A nanobody against the elongation factor-like protein of Candidatus Ryanbacteria: sequence variants and their predicted interfaces

The target is a translation elongation factor-like protein from Candidatus Ryanbacteria, possibly one domain of a longer chain. The binder is a nanobody of 126 residues, numbered sequentially along the chain shown.

Target sequence: MEEKEIGTVTHYYNRAGVAVIKLADSIHIGDLVKFKKGSGDVEQAVVSLQIDHQNIPSAQRGAEVAMKVSEHVKPGTRITRLA
Starting design: QVQLQESGGGLVQAGGSLRLSCAASGNDVSKYIFGWYRQAPGKERELVASISSKGRAVYADSVKGRFTISRDNAKNTVYLQMNSLKPEDTAVYYCAAARVSRSSGSPSGGRPQYYWGQGTQVTVSS

Predicted starting complex, target first:
Amino acid sequence: MEEKEIGTVTHYYNRAGVAVIKLADSIHIGDLVKFKKGSGDVEQAVVSLQIDHQNIPSAQRGAEVAMKVSEHVKPGTRITRLA
Amino acid sequence: QVQLQESGGGLVQAGGSLRLSCAASGNDVSKYIFGWYRQAPGKERELVASISSKGRAVYADSVKGRFTISRDNAKNTVYLQMNSLKPEDTAVYYCAAARVSRSSGSPSGGRPQYYWGQGTQVTVSS
Repeated sequence: MEEKEIGTVTHYYNRAGVAVIKLADSIHIGDLVKFKKGSGDVEQAVVSLQIDHQNIPSAQRGAEVAMKVSEHVKPGTRITRLA
Repeated sequence: QVQLQESGGGLVQAGGSLRLSCAASGNDVSKYIFGWYRQAPGKERELVASISSKGRAVYADSVKGRFTISRDNAKNTVYLQMNSLKPEDTAVYYCAAARVSRSSGSPSGGRPQYYWGQGTQVTVSS
């Protein structure tokens, strides 16, 4: 399984470099993800996940998580997990 | 496939700096995402920084503002500049590399190939 859609960006905080993501599937620190942008997909490792300002190692579908991201992503951006 | 070798670890006083290097060899090194992980005695391995194939970095809160990851694709080398070091940064540091599989039919079942170095020790004295 190369890519599975795991969520959608709901908010982006520019100064913090953080995207809030509503999850449709699970995610873990160390996963490889892509943000599906029209200008070209942005890939990164999941380095940081938070709920309520607390670091967590993983989250399940249905959660909203804050993730540090390498560049700007708009609300509505779909996210896939790579294998 | 990719082989990784870390260097640059050592003993340093708190407040000091070190620069780690990760020399990569193999095919298509520039297409890999690299990360620096660390593991202190009795602790789980922690991903502290990652750099994409396009050179964009992401950092854990514990190191942001103090550590900088970079890559030099001409030399197939990834670096971790560590400034303002603290005793809690003491760990074995590992370079890791991964690339997205282009096919669901790959022998690994579509999973990305993950490669690890042997690690380099960083010790920060108080």

All structures, contacts and outcomes here come from a structure prediction model; no assay has measured any of them.

The site on the target mixes greasy and charged residues. L32, V47 and L82 offer hydrophobic surface, while E43, E71 and K68 carry charge. In the modelled starting complex, the binder's I33 (CDR1) rests against L32, E43 and Q44 of the target, and framework L47 covers I29 and V47. In CDR2, S53 hydrogen-bonds to E43, R56 forms a salt bridge with E71, and V58 lies against V47, K68 and S70. Framework D61 pairs with K68 and hydrogen-bonds to Q50. From CDR3, V100 meets L82 and P112 meets L32. Each variant below is built on the incumbent, the best design so far, and compared with it.

1. Against the incumbent, here the starting design, the variant carrying A57→Y (CDR2) and G110→Y (CDR3) is predicted to be far worse. The original residues make only slight contacts, A57 with the target's S70 and G110 with A83. Neither tyrosine is placed reliably by the model. Tyrosine is much larger than alanine or glycine, so crowding is a plausible cause, though the two mutations cannot be separated. The incumbent stays.

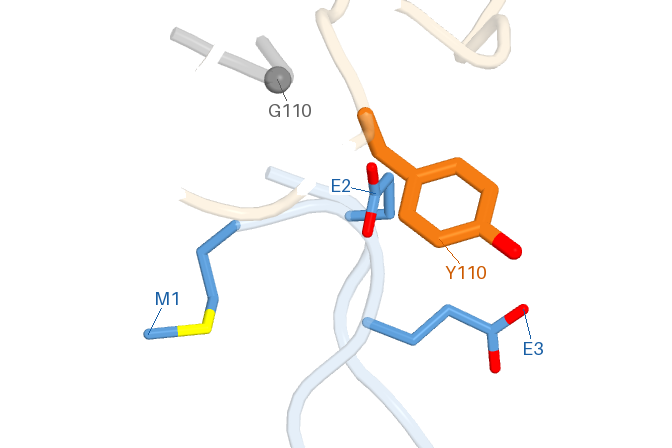
Close-up of G110→Y, the variant laid onto the earlier design's pose, with target residues M1, E2 and E3; the old side chain is gray, the new one orange and the target's residues blue. The close-ups each come from a single predicted structure, whose polar contacts are dashed; the description keeps to bonds found in a majority of the models.

2. Next to the incumbent, the variant with S103→H and R111→F, both in CDR3, is predicted to bind the target worse. Residue 103 has no lasting contact with the target before or after. R111 grazes A83, and F111 loses even that. The phenylalanine may simply find no greasy partner here, but contacts this sparse explain little. Neither mutation is kept.

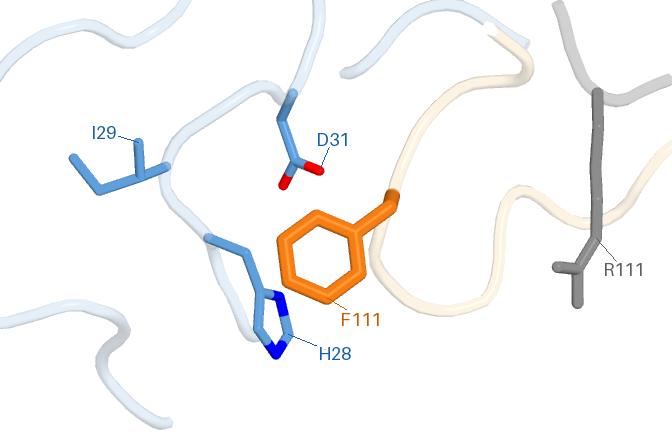
Close-up of R111→F, the old binder laid onto the new pose, with target residues H28, I29 and D31.

3. The pair V100→L and Y114→W, both in CDR3, is set against the incumbent and outperforms it in the predictions. V100 touches only L82 of the target; L100 reaches L32, K34, E43 and L82. Y114 brushes G30 and L32, whereas the side chain of W114 hydrogen-bonds to the backbone of G30 and the residue packs against G30 and A45. The unchanged R111 also gains a salt bridge with D31, although it sits near the like-charged R81. The larger hydrophobic side chains probably bury more surface, but the gain belongs to the pair. Both mutations enter the incumbent.

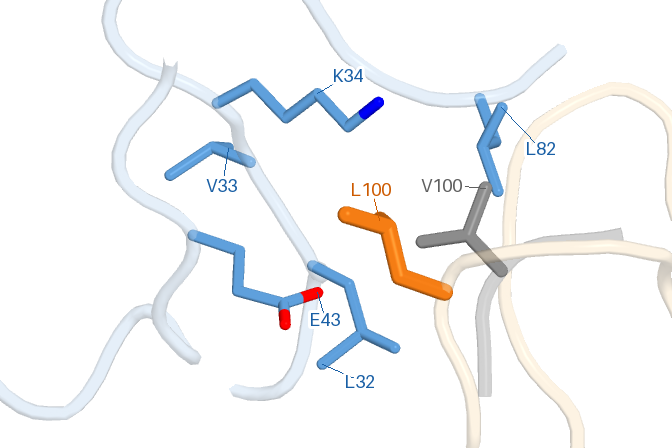
Close-up of V100→L, with target residues L32, V33, K34, E43 and L82.

4. Against the incumbent, the variant with Y59→F (CDR2) and G109→S (CDR3) is predicted to be about equivalent. F59 keeps the light contacts that Y59 makes with V47 and K68 of the target, while S109 gives up a faint touch on A83. The tyrosine's hydroxyl, the only group removed at 59, seems to matter little. The incumbent is unchanged.

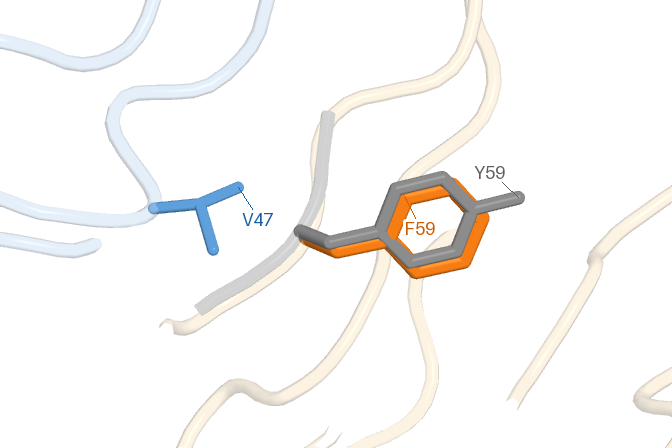
Close-up of Y59→F, with target residue V47.

5. Next to the incumbent, the variant with R56→Q and Y59→F in CDR2 and P112→D in CDR3 is predicted to bind about equally well. R56 pairs with the target's E71 through a salt bridge; Q56 replaces it with a hydrogen bond to the same residue. F59 again behaves like Y59. P112 lies against D31 and L32, and D112 loses both. Glutamine's polarity may preserve enough of the link to E71, but the contacts do not show what offsets the loss at 112. The incumbent stands.

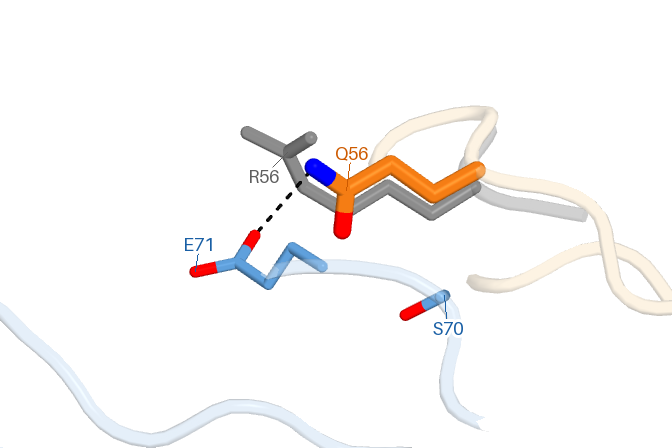
Close-up of R56→Q, with target residues S70 and E71.

6. The combination of Y59→F (CDR2) and S106→L (CDR3), held against the incumbent, matches it in the predictions. F59 touches V47, S48 and K68 of the target lightly, much as before. Residue 106 has no stable partner on the target as serine or as leucine, so its change of polarity probably has little to act on. Neither mutation is adopted.

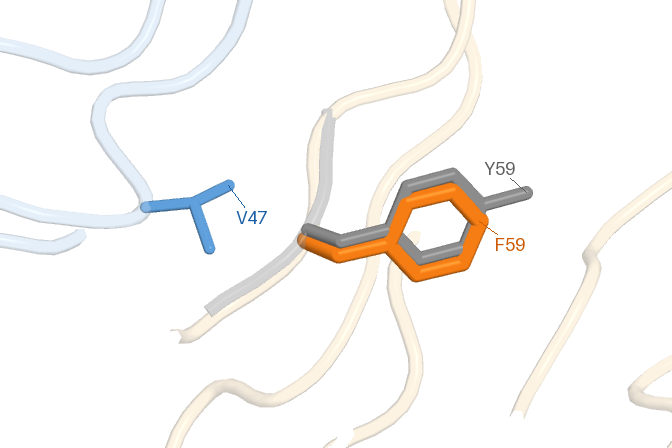
Close-up of Y59→F, with target residue V47.

7. Against the incumbent, the variant with S52→N (CDR2) and R111→N (CDR3) is predicted to be better. S52 only grazes the target's E43, but the side chain of N52 hydrogen-bonds to the backbone of E43. R111 gives up a salt bridge with D31 and hydrogen bonds to S26 and H28, along with its place near the like-charged R81; N111 merely touches L82. Elsewhere, V58 exchanges K68 for V69, and W114 no longer packs on G30. Asparagine's longer polar side chain may explain the new bond at 52, but this variant alone cannot divide the credit. Both mutations are carried forward.

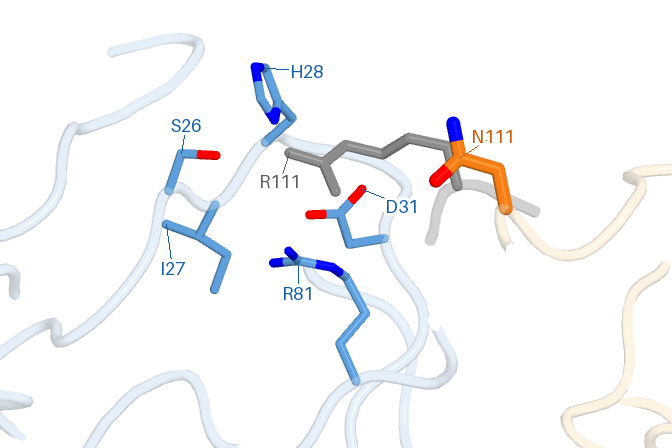
Close-up of R111→N, with target residues S26, I27, H28, D31 and R81.

8. Next to the incumbent, the variant with I33→R (CDR1) and W114→L (CDR3) is predicted to bind the target far worse. I33 sits against E43 and Q44 of the target, while W114 packs on L32 and A45 and hydrogen-bonds to the backbone of G30. The model gives neither replacement a trustworthy position. A leucine side chain cannot hydrogen-bond, so the link to G30 would be lost, but the share of each mutation is unknown. The incumbent stays.

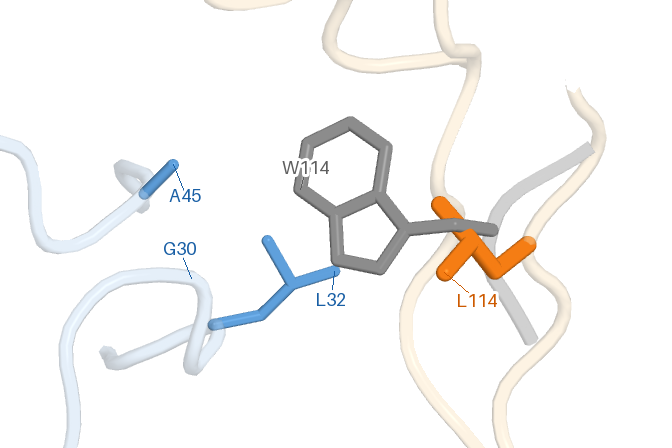
Close-up of W114→L, the variant laid onto the earlier design's pose, with target residues G30, L32 and A45.

9. The CDR2 pair R56→Y and V58→F, measured against the incumbent, falls far short of it in the predictions. R56 holds E71 of the target by a salt bridge and lies on S70; V58 packs on V47, V69 and S70. With the pair in place, the model is no longer sure where either side chain goes. Tyrosine has no positive charge to offer E71, which may contribute. Neither mutation is retained.

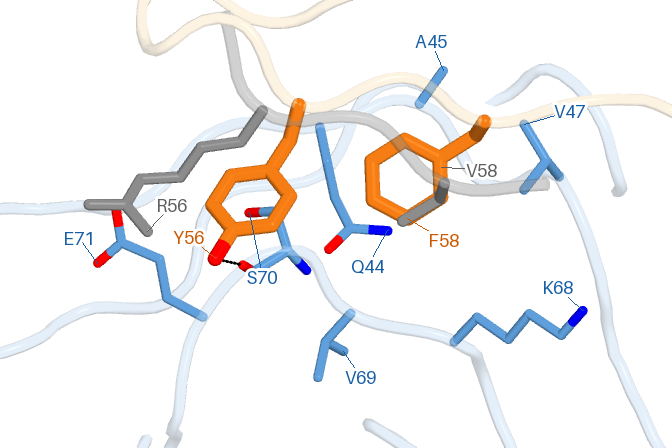
Close-up of V58→F and R56→Y, with target residues Q44, A45, V47, K68, V69, S70 and E71.

10. Against the incumbent, the variant with N52→S (CDR2) and L100→V (CDR3) is predicted to be worse. S52 loses the hydrogen bond to the backbone of the target's E43 and only grazes that residue. V100 keeps E43 and meets L82 but leaves L32, and V58 trades V69 for K68. Both new side chains are shorter, which probably limits their reach. The incumbent keeps N52 and L100.

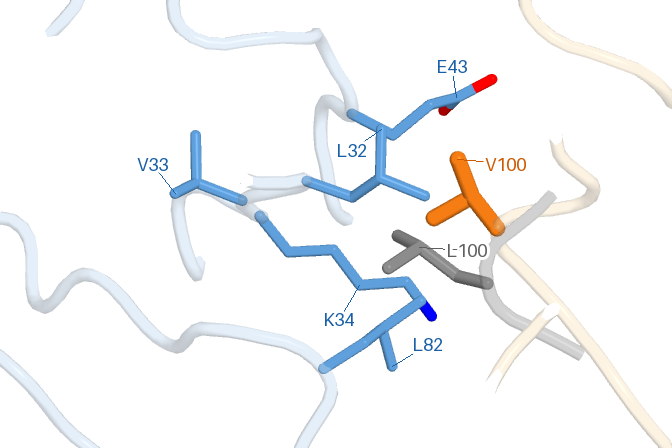
Close-up of L100→V, with target residues L32, V33, K34, E43 and L82.

11. Next to the incumbent, the variant with S53→Y and R56→N, both in CDR2, is predicted to bind the target far worse. S53 hydrogen-bonds to the target's E43; Y53 packs on E43 without that bond. N56 keeps S70 but loses the salt bridge with E71, which the binder's K54 takes up instead. Since the charge pairing is partly replaced, the bulk of the tyrosine is a reasonable suspect, though not an isolated one. The incumbent is unchanged.

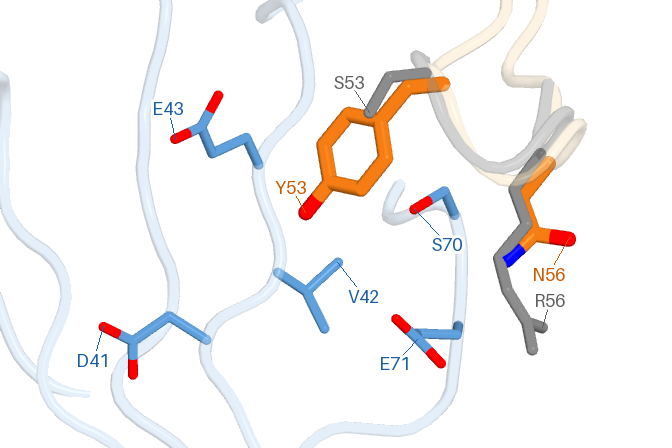
Close-up of R56→N and S53→Y, with target residues D41, V42, E43, S70 and E71.

12. The substitutions Y59→L (CDR2) and L100→D (CDR3), taken together against the incumbent, underperform it in the predictions. L59 still touches V47 and K68 of the target lightly. L100 packs on L32 and E43, whereas D100 packs on L82 alone, and V58 gains K68. An acidic side chain is poorly suited to a greasy patch beside the acidic E43, which may account for the loss. Neither mutation is kept.

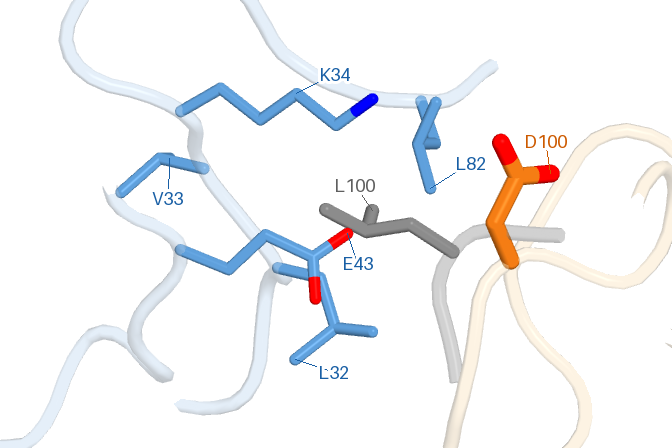
Close-up of L100→D, with target residues L32, V33, K34, E43 and L82.

13. Against the incumbent, the variant with I33→W (CDR1) and R102→F (CDR3) is predicted to be far worse. I33 packs on E43 and Q44 of the target, while R102 has no settled contact there. Neither aromatic replacement is located with confidence. Tryptophan is much larger than isoleucine and may not fit at 33, but R102→F could also contribute. The incumbent stands.

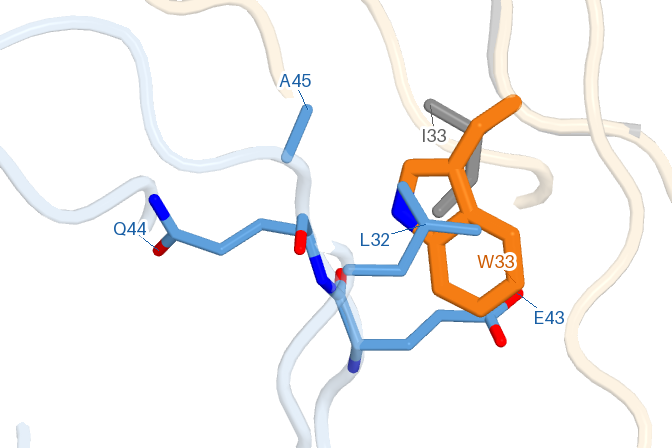
Close-up of I33→W, the variant laid onto the earlier design's pose, with target residues L32, E43, Q44 and A45.

14. Next to the incumbent, the variant with S53→Y and R56→H in CDR2 is predicted to bind the target far worse. Y53 keeps a hydrogen bond to the target's E43 and also packs on it. H56 retains a hydrogen bond to E71 but loses the salt bridge and the packing on S70. The listed contacts look too mild a loss for so large a drop; the tyrosine's size may again be involved. The incumbent remains.

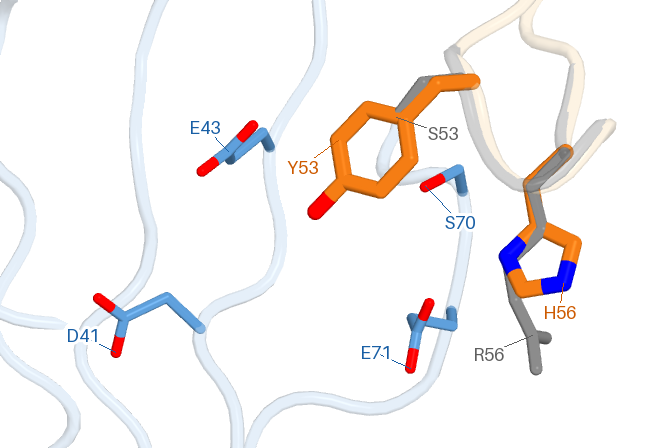
Close-up of R56→H and S53→Y, with target residues D41, E43, S70 and E71.

15. The set S53→T (CDR2) and W114→V (CDR3), judged against the incumbent, does far worse in the predictions. S53 hydrogen-bonds to E43 of the target, and W114 bonds to the backbone of G30 while packing on L32 and A45. Neither new residue has a dependable predicted position. Valine is smaller than tryptophan and its side chain cannot hydrogen-bond, a likely handicap at 114, but the mutations remain unseparated. Neither is carried forward.

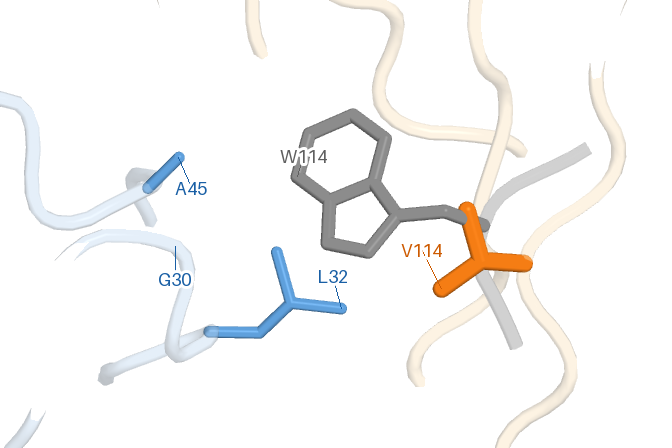
Close-up of W114→V, with target residues G30, L32 and A45.

16. Against the incumbent, the variant with A57→G (CDR2), N111→R and Q113→K (both CDR3) is predicted to be about equivalent. G57 touches S70 of the target as lightly as A57 does, and residue 113 has no stable contact in either form. R111 regains the salt bridge with D31 but again lies near R81. Attraction to one and repulsion from the other may roughly cancel. The incumbent keeps A57, N111 and Q113.

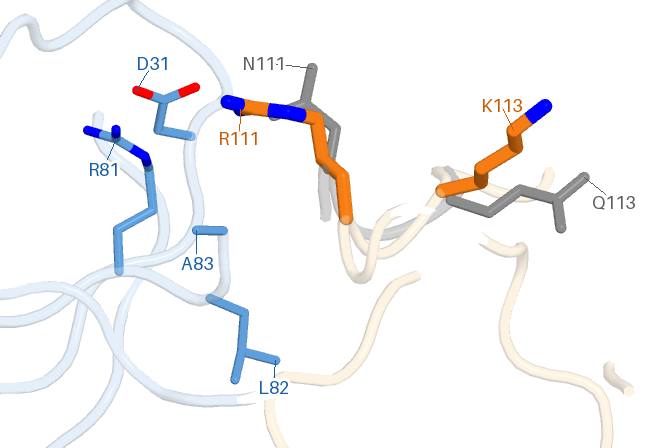
Close-up of N111→R and Q113→K, with target residues D31, R81, L82 and A83.

17. Next to the incumbent, the variant with V58→I (CDR2), L100→F and G109→M (both CDR3) is predicted to bind the target better. I58 keeps V47, V69 and S70 of the target and adds Q44 and K68. F100 extends from L32 and E43 to V33, K34, R81 and L82 as well. M109, like G109, has no steady partner. The larger hydrophobic side chains at 58 and 100 probably cover more of the target, though the three mutations are not separated. All three enter the incumbent.

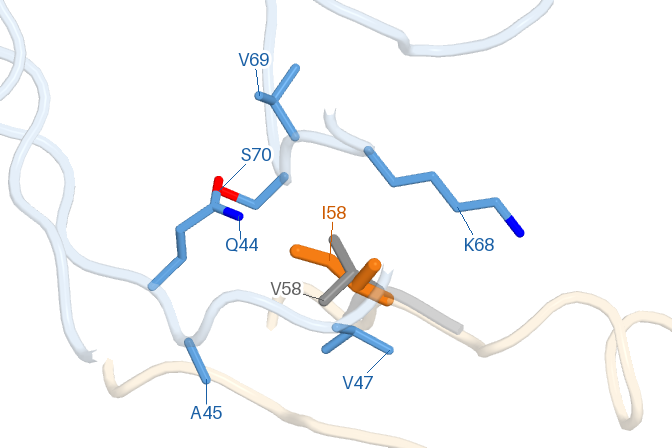
Close-up of V58→I, with target residues Q44, A45, V47, K68, V69 and S70.

This last variant is the best design overall, and is predicted to be far better than the starting one. It carries S52→N, V58→I, V100→F, G109→M, R111→N and Y114→W.

Final design: QVQLQESGGGLVQAGGSLRLSCAASGNDVSKYIFGWYRQAPGKERELVASINSKGRAIYADSVKGRFTISRDNAKNTVYLQMNSLKPEDTAVYYCAAARFSRSSGSPSMGNPQWYWGQGTQVTVSS

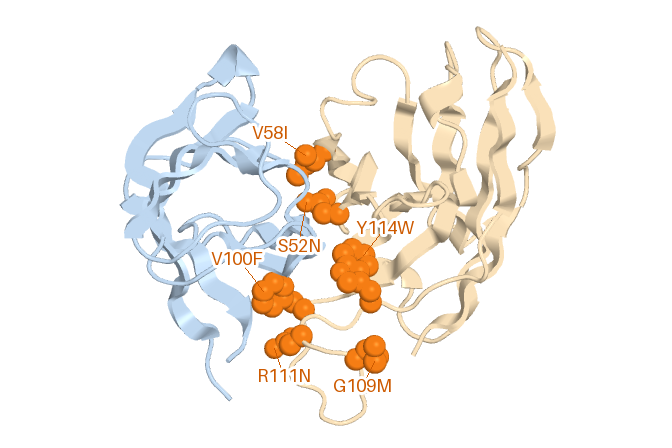
The whole final complex, with the target pale blue, the binder pale orange and the side chains that differ from the start shown as orange spheres.

What this target wants from a binder, as far as the predictions go, is a greasy core framed by a few polar anchors. Position 100 favors a large hydrophobic side chain against L32 and L82: leucine and phenylalanine appear in improved sets, valine and aspartate in weakened ones. Position 114 favors tryptophan, which adds a hydrogen bond to the backbone of G30; leucine and valine both occur in sets that fail badly. Isoleucine is favored at 33, where arginine and tryptophan accompany large losses, and at 58, where phenylalanine does.

Among the polar positions, asparagine at 52 is favored for its bond to the backbone of E43. Restoring arginine at 111 costs little, which makes S52→N the likelier source of the earlier gain. Serine at 53 is best left alone, since tyrosine and threonine appear only in much weaker variants. Arginine at 56 suits E71; glutamine is tolerated in one earlier background, while asparagine, histidine and tyrosine come with heavy losses. D61, facing K68 and Q50, and L47, facing I29 and V47, look useful from their contacts but are never tested.

The predictions advise against an acidic residue at 100, and against tyrosine at 57 and 110 together. Position 59 is more forgiving, at least of phenylalanine. Because every variant combines mutations, these preferences are inferences, best checked one mutation at a time.